# Reviewing nanobody mutations against UPF0235 protein RSP_0800

The nanobody covers a surface of UPF0235 protein RSP_0800 made of a helix near the N-terminus, several strands and their adjoining loops. Hydrophobic side chains lie among acidic and basic ones. Every structure and binding outcome here is a computer prediction, not a measurement.

Target sequence: MDEGPALADLARPGVPFAVRVTPRAARAKVELQEGVVRVHVTCVPEDGKANRAVTEALAKALGVAKSRLTLVRGATSRDKTFRLD

Starting nanobody: EVQLLESGGGEVQPGGSLRLSCAASGFTFSDYFMHWYRQAPGKQREWVSTIGVAGSAHYASSVKGRFTISRDNAKNTLYLQMSSLRAEDTAVYYCAKIDFDEELDRLVDYWGQGTLVTVKP

Modelled complex:
Amino acid sequence: MDEGPALADLARPGVPFAVRVTPRAARAKVELQEGVVRVHVTCVPEDGKANRAVTEALAKALGVAKSRLTLVRGATSRDKTFRLD
Amino acid sequence: EVQLLESGGGEVQPGGSLRLSCAASGFTFSDYFMHWYRQAPGKQREWVSTIGVAGSAHYASSVKGRFTISRDNAKNTLYLQMSSLRAEDTAVYYCAKIDFDEELDRLVDYWGQGTLVTVKP
């Protein structure tokens, strides 16, 4: 799957979108897997560290500053929603 | 309550075309990614296509180039234009949305009843 430019076209500012997180991955990446944005992070599933890693990976994949992403729901869940501000 | 109602299925010859529709209600349609899935007899449900809120379209490799997903936010309707149909496309096709359920603290899928597409030999 193409993770970069295709992902940048998925989000609309102000509209939350769904994310599924896979912690302890061999490498960080973001992909669209079967209709859901999946974020792989290398860190352990400790909420604060994982959430920061997911935000960084999403920002890179979307080509936006990290400050433009807000974790809206699922702070302690592998299933999350983010909003592009 | 979320409701998704698929229509447009039927019987078609190989190489033929069909257009599926999904009428959506009970949620703000334009705010959600929308999806098509299908399930052939005896097989697990598989992903077919996704359209994002900004209109970008994504497809499974088995249907890319033959199927086109689209949406009409004014009519709360999702579409799947199927062309160059093959026997392996025979399946029940489902419209779906995915949303976060706060009580379960996880994503939950909402599905329609499905519409049957049969590609006869």
């Amino acid at each position: 799957m193409d993770e970069g430019p295709a992902l940048a076209d998925l989000a609309r500012p102000g509209v939350p979108f769904a994310v599924r997180v896979t912690p302890r991955a061999a490498r960080a990446k973001v992909e669209l897997q079967e209709g859901v944005v999946r974020v792989h992070v290398t860190c352990v599933p400790e909420d604060g560290k994982a959430n920061r890693a997911v935000t960084e990976a999403l920002a890179k994949a979307l080509g936006v500053a990290k400050s433009r992403l807000t974790l809206v729901r699922g702070a302690t869940s592998r299933d999350k929603t983010f909003r592009l501000d | 309550e979320v409701q998704l109602l698929e229509s447009g299925g039927g019987e078609v010859q190989p190489g033929g075309s069909l257009r599926l529709s999904c009428a959506a209600s009970g949620f703000t349609f334009s705010d959600y990614f929308m999806h098509w899935y299908r399930q052939a007899p005896g097989k697990q449900r598989e992903w077919v296509s996704t359209i994002g809120v900004a209109g970008s379209a994504h497809y499974a490799s088995s249907v890319k180039g033959r199927f086109t997903i689209s949406r009409d936010n004014a009519k709360n309707t999702l579409y799947l234009q199927m062309s160059s149909l093959r026997a392996e496309d025979t399946a029940v096709y489902y419209c779906a949305k995915i949303d976060f359920d706060e009580e379960l603290d996880r994503l939950v899928d909402y599905w329609g009843q499905g519409t049957l597409v049969t590609v006869k030999p």

Numbering is sequential along each chain and follows no antibody scheme. At the start, CDR1 and CDR2 meet target A6, D9, L10, R12, V15, L32 and G35. CDR3 covers target A18, R20 and much of the stretch from R73 to T81. Each mutant is made from the running best, initially the starting nanobody, and only improvements are carried forward.

## F100R + E102Y

According to the prediction, F100R + E102Y binds far worse than the running best. In CDR3, F100 lies against target R73, G74 and D79 through T81, while E102 forms a salt bridge with R73. The mutant has no reliable pose. Adding a cation and removing an anion beside that arginine may both be costly.

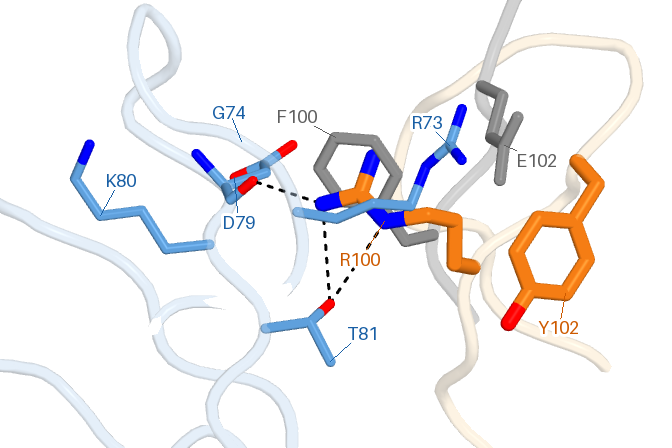
F100R + E102Y near target R73, G74 and D79 through T81, with old side chains gray, new ones orange and target residues blue. Each close-up shows one of several predicted models, with close polar atoms joined by dashes; the text counts only contacts that most of the models share.

## H58S + R106S

After H58S + R106S, predicted affinity is far lower. H58 in CDR2 touches target A6 and L32, and R106 in CDR3 rests against target D79. Serine may be too short for either role, though the mutant's placement is uncertain.

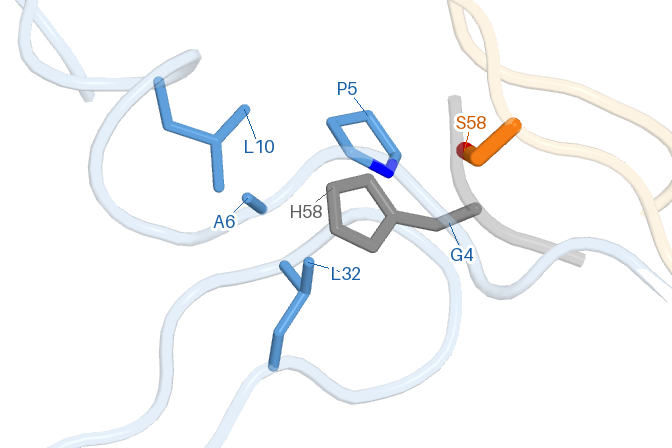
H58S near target A6, L10 and L32.

## S56N

Mutant S56N behaves in the model as a weaker binder. S56 in CDR2 sits against D9 of the target helix. With asparagine, no dependable complex emerges, suggesting that a larger side chain fits poorly here.

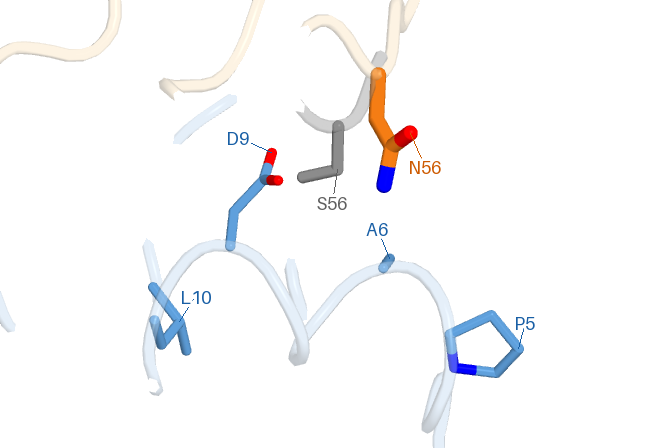
S56N near target A6, D9 and L10.

## S30K + F100L

For S30K + F100L, computed binding shows a large loss relative to the running best. S30 in CDR1 has a backbone hydrogen bond with target R12, and leucine lacks the flat ring that F100 presents to the target. The new contacts are unresolved, and either mutation could be responsible.

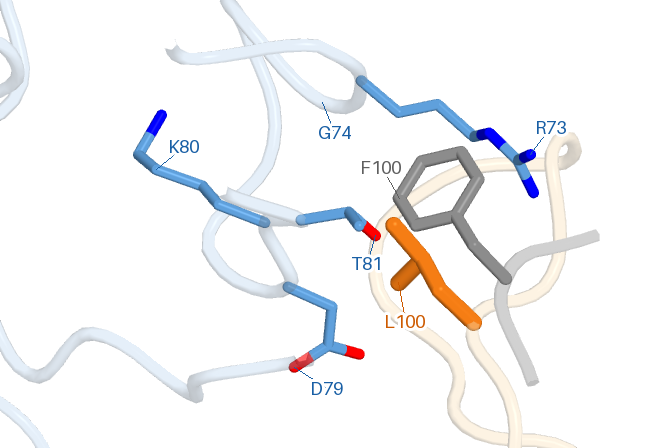
F100L near target R73, G74 and D79.

## E102D + L107G

E102D + L107G is predicted to bind far worse than the running best. L107 in CDR3 nestles against target A18, R20 and D79, with a backbone hydrogen bond to D79. The mutant cannot be placed confidently. Aspartate preserves the charge at 102, whereas glycine removes a packing side chain and may loosen the loop.

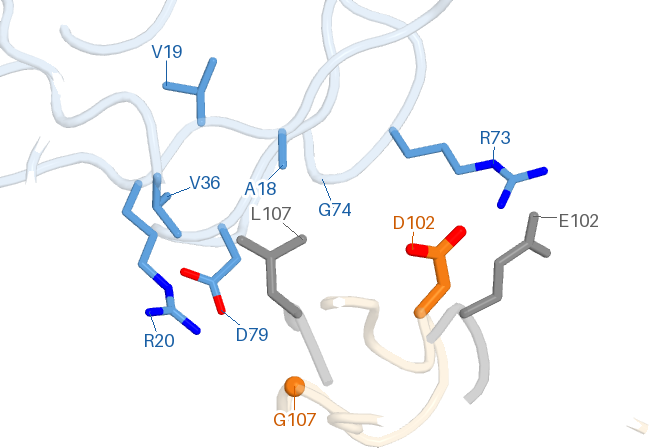
E102D + L107G laid onto the earlier design's pose, near target A18, R20, R73 and D79.

## A54G + L107Y

After A54G + L107Y, modelled affinity is far lower. A54 in CDR2 only grazes target D9, while L107 is well engaged. Tyrosine may crowd the leucine's site, or glycine may make CDR2 too flexible, but no trustworthy pose distinguishes these explanations.

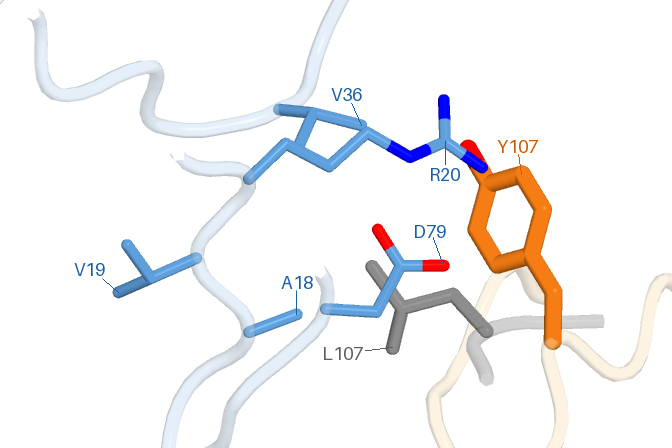
L107Y laid onto the earlier design's pose, near target A18, R20 and D79.

## E102D

Mutant E102D behaves as an improved binder in the prediction and becomes the running best. Both acids lie against target R73 and form the salt bridge, so the contacts do not explain the gain. The result does point to L107G as the liability in E102D + L107G.

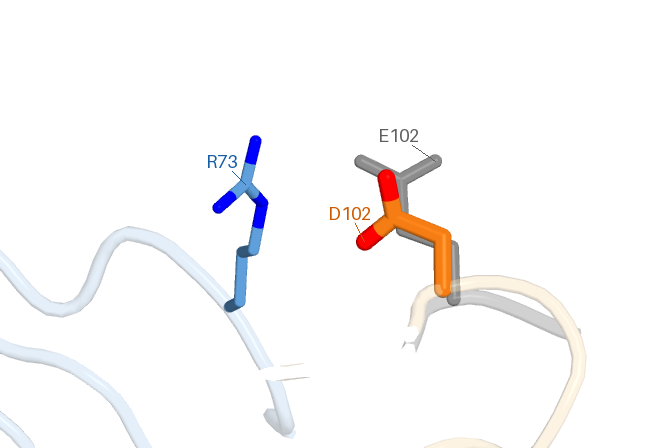
E102D beside target R73.

## F33Y + D102Q

For F33Y + D102Q, the predicted result is a large loss of binding. F33 in CDR1 contacts target L10, and tyrosine adds a hydroxyl there. The pose is uncertain, but neutral glutamine cannot preserve the salt bridge to target R73, a plausible cause.

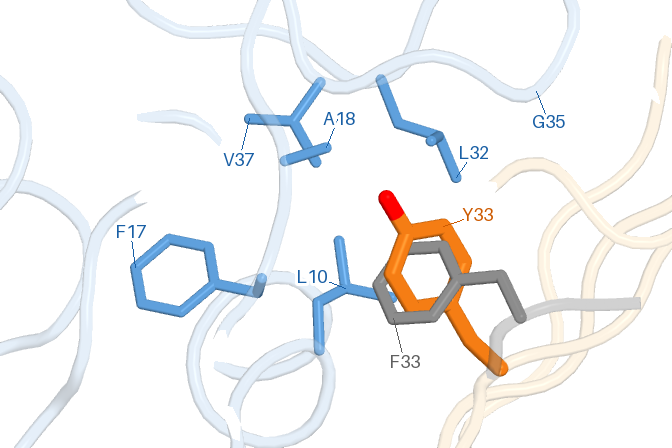
F33Y near target L10, F17 and V37.

## F33W + D102E

According to the prediction, F33W + D102E binds about as well as the running best. W33 keeps target L10 and reaches F17 and V37, while E102 retains the salt bridge. CDR2 also gains contacts with target L10 and A11. These additions may merely offset the return to glutamate, and neither mutation is kept.

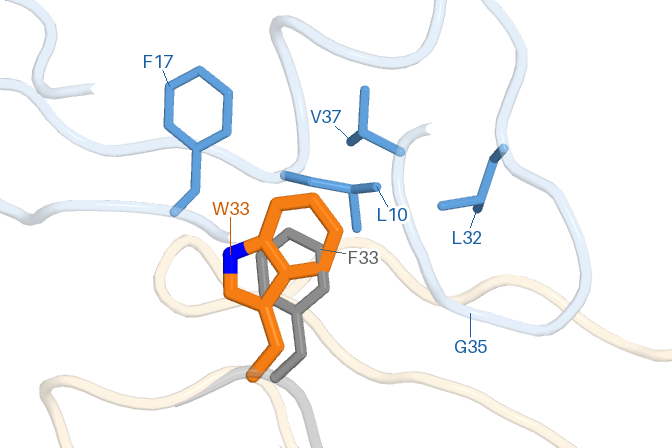
F33W near target L10, F17 and V37.

## V53W + D102R

After V53W + D102R, expected affinity is far lower. V53 in CDR2 holds target R12 through packing and a backbone hydrogen bond. No convincing arrangement appears for the mutant. Tryptophan may be too bulky, and arginine at 102 probably repels target R73.

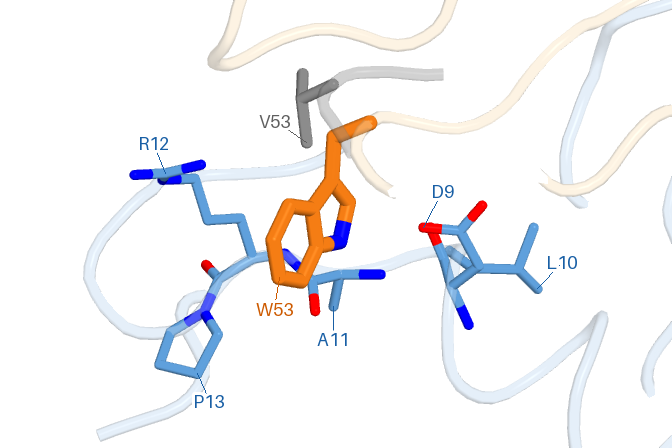
V53W near target D9 through P13.

## G52L + D105N

Mutant G52L + D105N is modelled as a greatly improved binder, and both mutations are carried forward. G52 in CDR2 has no stable contact, whereas L52 reaches target D9, L10 and L32. In CDR3, N105 keeps the backbone hydrogen bond to target S77 and restores one to T76 seen in the starting design.

Binder F33 also gains target V37, while binder L107 loses target R20. Filling space beside the helix could help, as could removing a negative charge near target D79, but the effects are not separated.

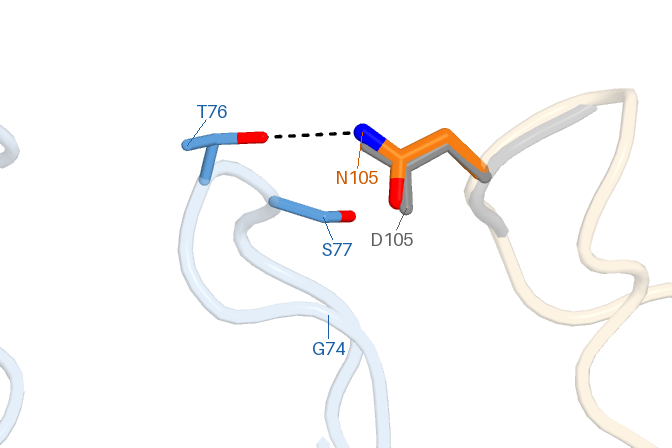
D105N near target G74, T76 and S77.

## L52I

For L52I, computed binding is roughly at parity with the running best, so leucine stays. Isoleucine keeps target D9 and L10 but loses L32, and binder A54 replaces S56 against target D9. Either hydrophobic shape appears acceptable.

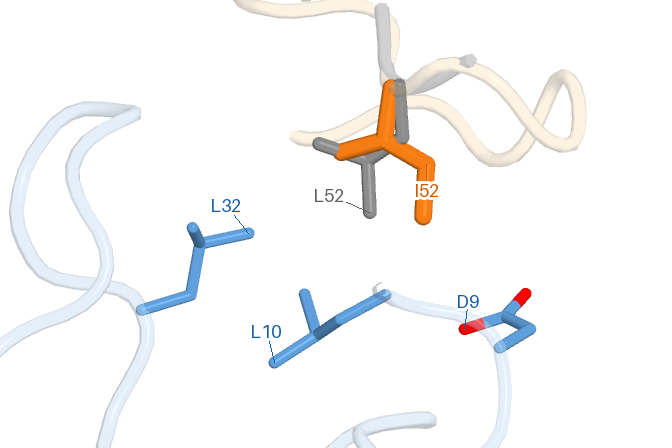
L52I near target D9, L10 and L32.

## S56L + I98P

S56L + I98P is predicted to bind far worse than the running best. S56 adjoins target D9, and I98 in CDR3 just brushes target V36. The mutant's contacts cannot be assigned. Leucine may suit the acidic neighbour poorly, and proline may distort the base of CDR3.

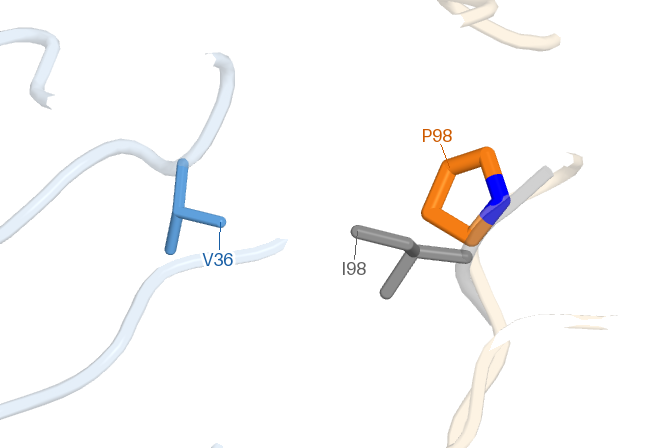
I98P laid onto the earlier design's pose, beside target V36.

## F33Y + D102E

After F33Y + D102E, predicted affinity is about the same, and the running best stands. Y33 trades packing against target L10 for a hydrogen bond to its backbone and still touches target V37. E102 maintains the salt bridge. This tolerance suggests that glutamine is the main problem in F33Y + D102Q, although the background differs.

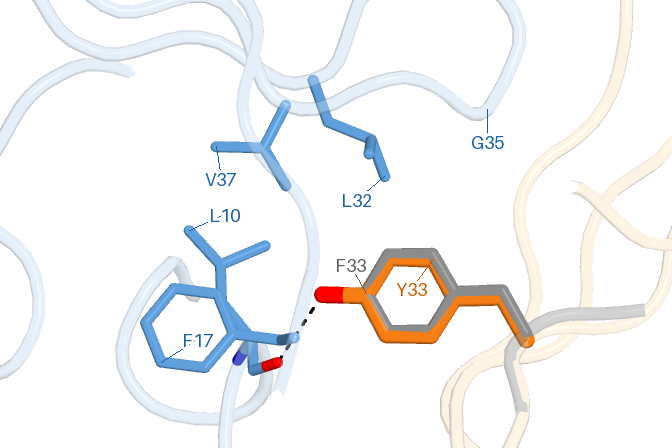
F33Y near target L10, L32 and V37.

## D102Y

Mutant D102Y behaves in the model as a severely compromised binder. Tyrosine lies against target R73 and hydrogen bonds to it, but the salt bridge is gone, and binder F100 loses target T81. A neutral hydrogen bond apparently cannot replace the charge pair.

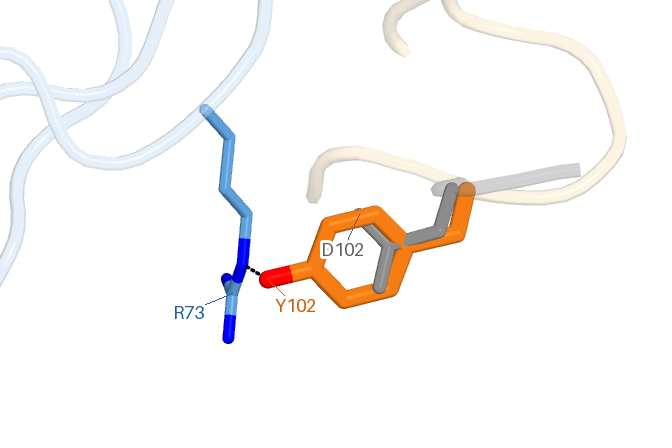
D102Y beside target R73.

## V53Y + F100R

For V53Y + F100R, predicted binding shows a loss relative to the running best. Y53 spreads over target L10, A11 and R12, and its backbone hydrogen bond moves from R12 to D9. Binder A54 and G55 also bond to that aspartate.

R100 keeps target R73 and K80 and bonds to the D79 backbone, but gives up G74 and T81. Binder N105 loses its bond to target T76, and binder L107 loses target A18. The CDR3 losses may outweigh the CDR2 gains.

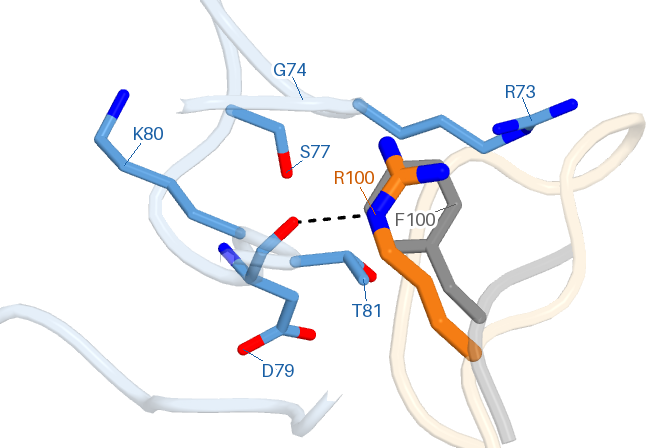
F100R near target R73, D79 and K80.

## L52G + R106N

According to the prediction, L52G + R106N binds far worse than the running best. Glycine removes the side chain that meets target D9, L10 and L32, whereas R106 now only skims target S77 and D79. Losing leucine seems the likelier cause, though the mutations are paired and the pose is unreliable.

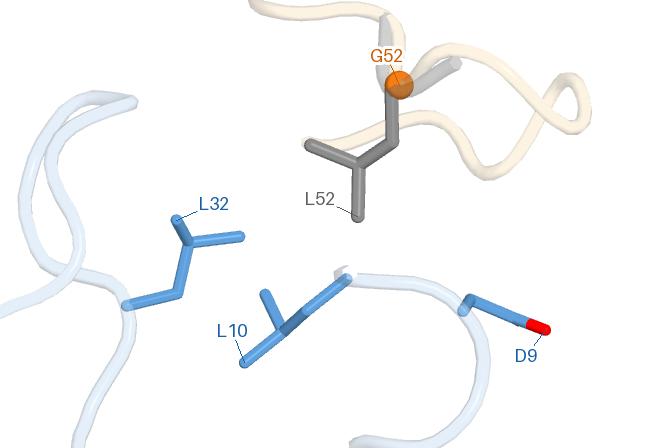
L52G laid onto the earlier design's pose, near target D9, L10 and L32.

## V53L + D109Y

After V53L + D109Y, computed affinity is higher, and both mutations are kept. L53 preserves the contacts with target R12, and binder residues 53 through 56 gain backbone hydrogen bonds to target D9. Binder D31 loses a salt bridge with target R12.

In CDR3, D109 has no persistent contact and Y109 only grazes target V36. Better seating of CDR2 may explain the gain, but neither mutation is tested alone.

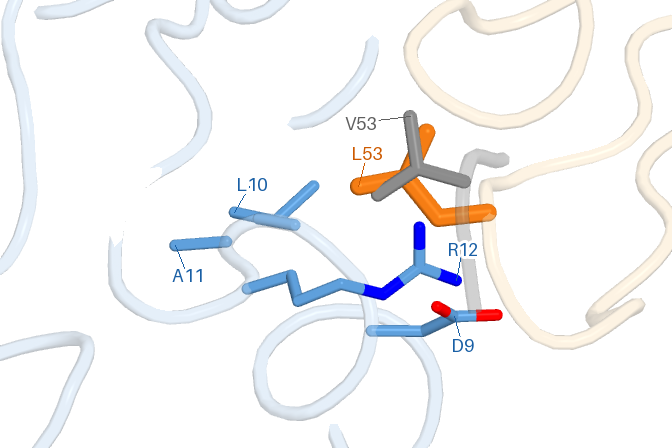
V53L near target D9 through R12.

## G52L + V53L + E102D + D105N + D109Y

The best design overall carries these five mutations. It is predicted to bind far better than the starting nanobody, with a confidently modelled interface.

Final sequence: EVQLLESGGGEVQPGGSLRLSCAASGFTFSDYFMHWYRQAPGKQREWVSTILLAGSAHYASSVKGRFTISRDNAKNTLYLQMSSLRAEDTAVYYCAKIDFDDELNRLVYYWGQGTLVTVKP

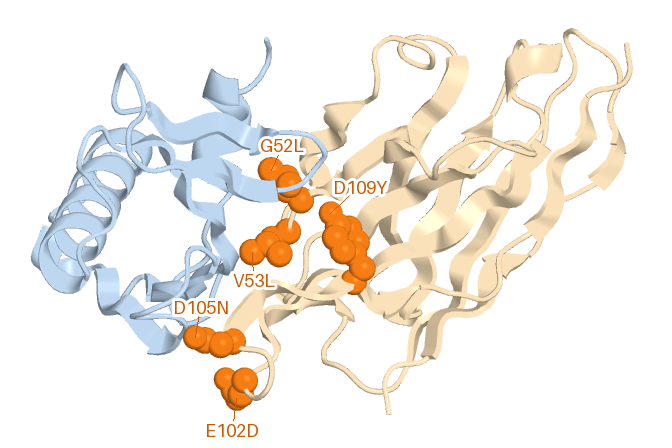
The whole final complex, with the target pale blue, the binder pale orange and side chains that differ from the start as orange spheres.

## What this target wants from a binder

The predictions most clearly favor an acid at binder position 102, facing target R73. Aspartate beats glutamate in the direct comparison, and every mutant lacking this charge fares far worse. Elsewhere in CDR3, they favor aromatic F100 against target R73, G74 and D79, aliphatic L107 against target A18 and D79, and polar N105 beside target T76 and S77. Those three preferences rest on paired mutations.

In CDR2, the favored arrangement has leucine or isoleucine at 52 beside target D9 and L10, and a small serine at 56. Leucine at 53, introduced together with Y109, lies against target R12 while the loop makes backbone hydrogen bonds to target D9. Position 33 in CDR1 appears to accept phenylalanine, tyrosine or tryptophan.

The predictions argue against neutral or positive residues at 102, larger side chains at 56, and glycine at 52 or 107. With less certainty, they also disfavor replacing F100, putting tyrosine at 107 or introducing proline at 98.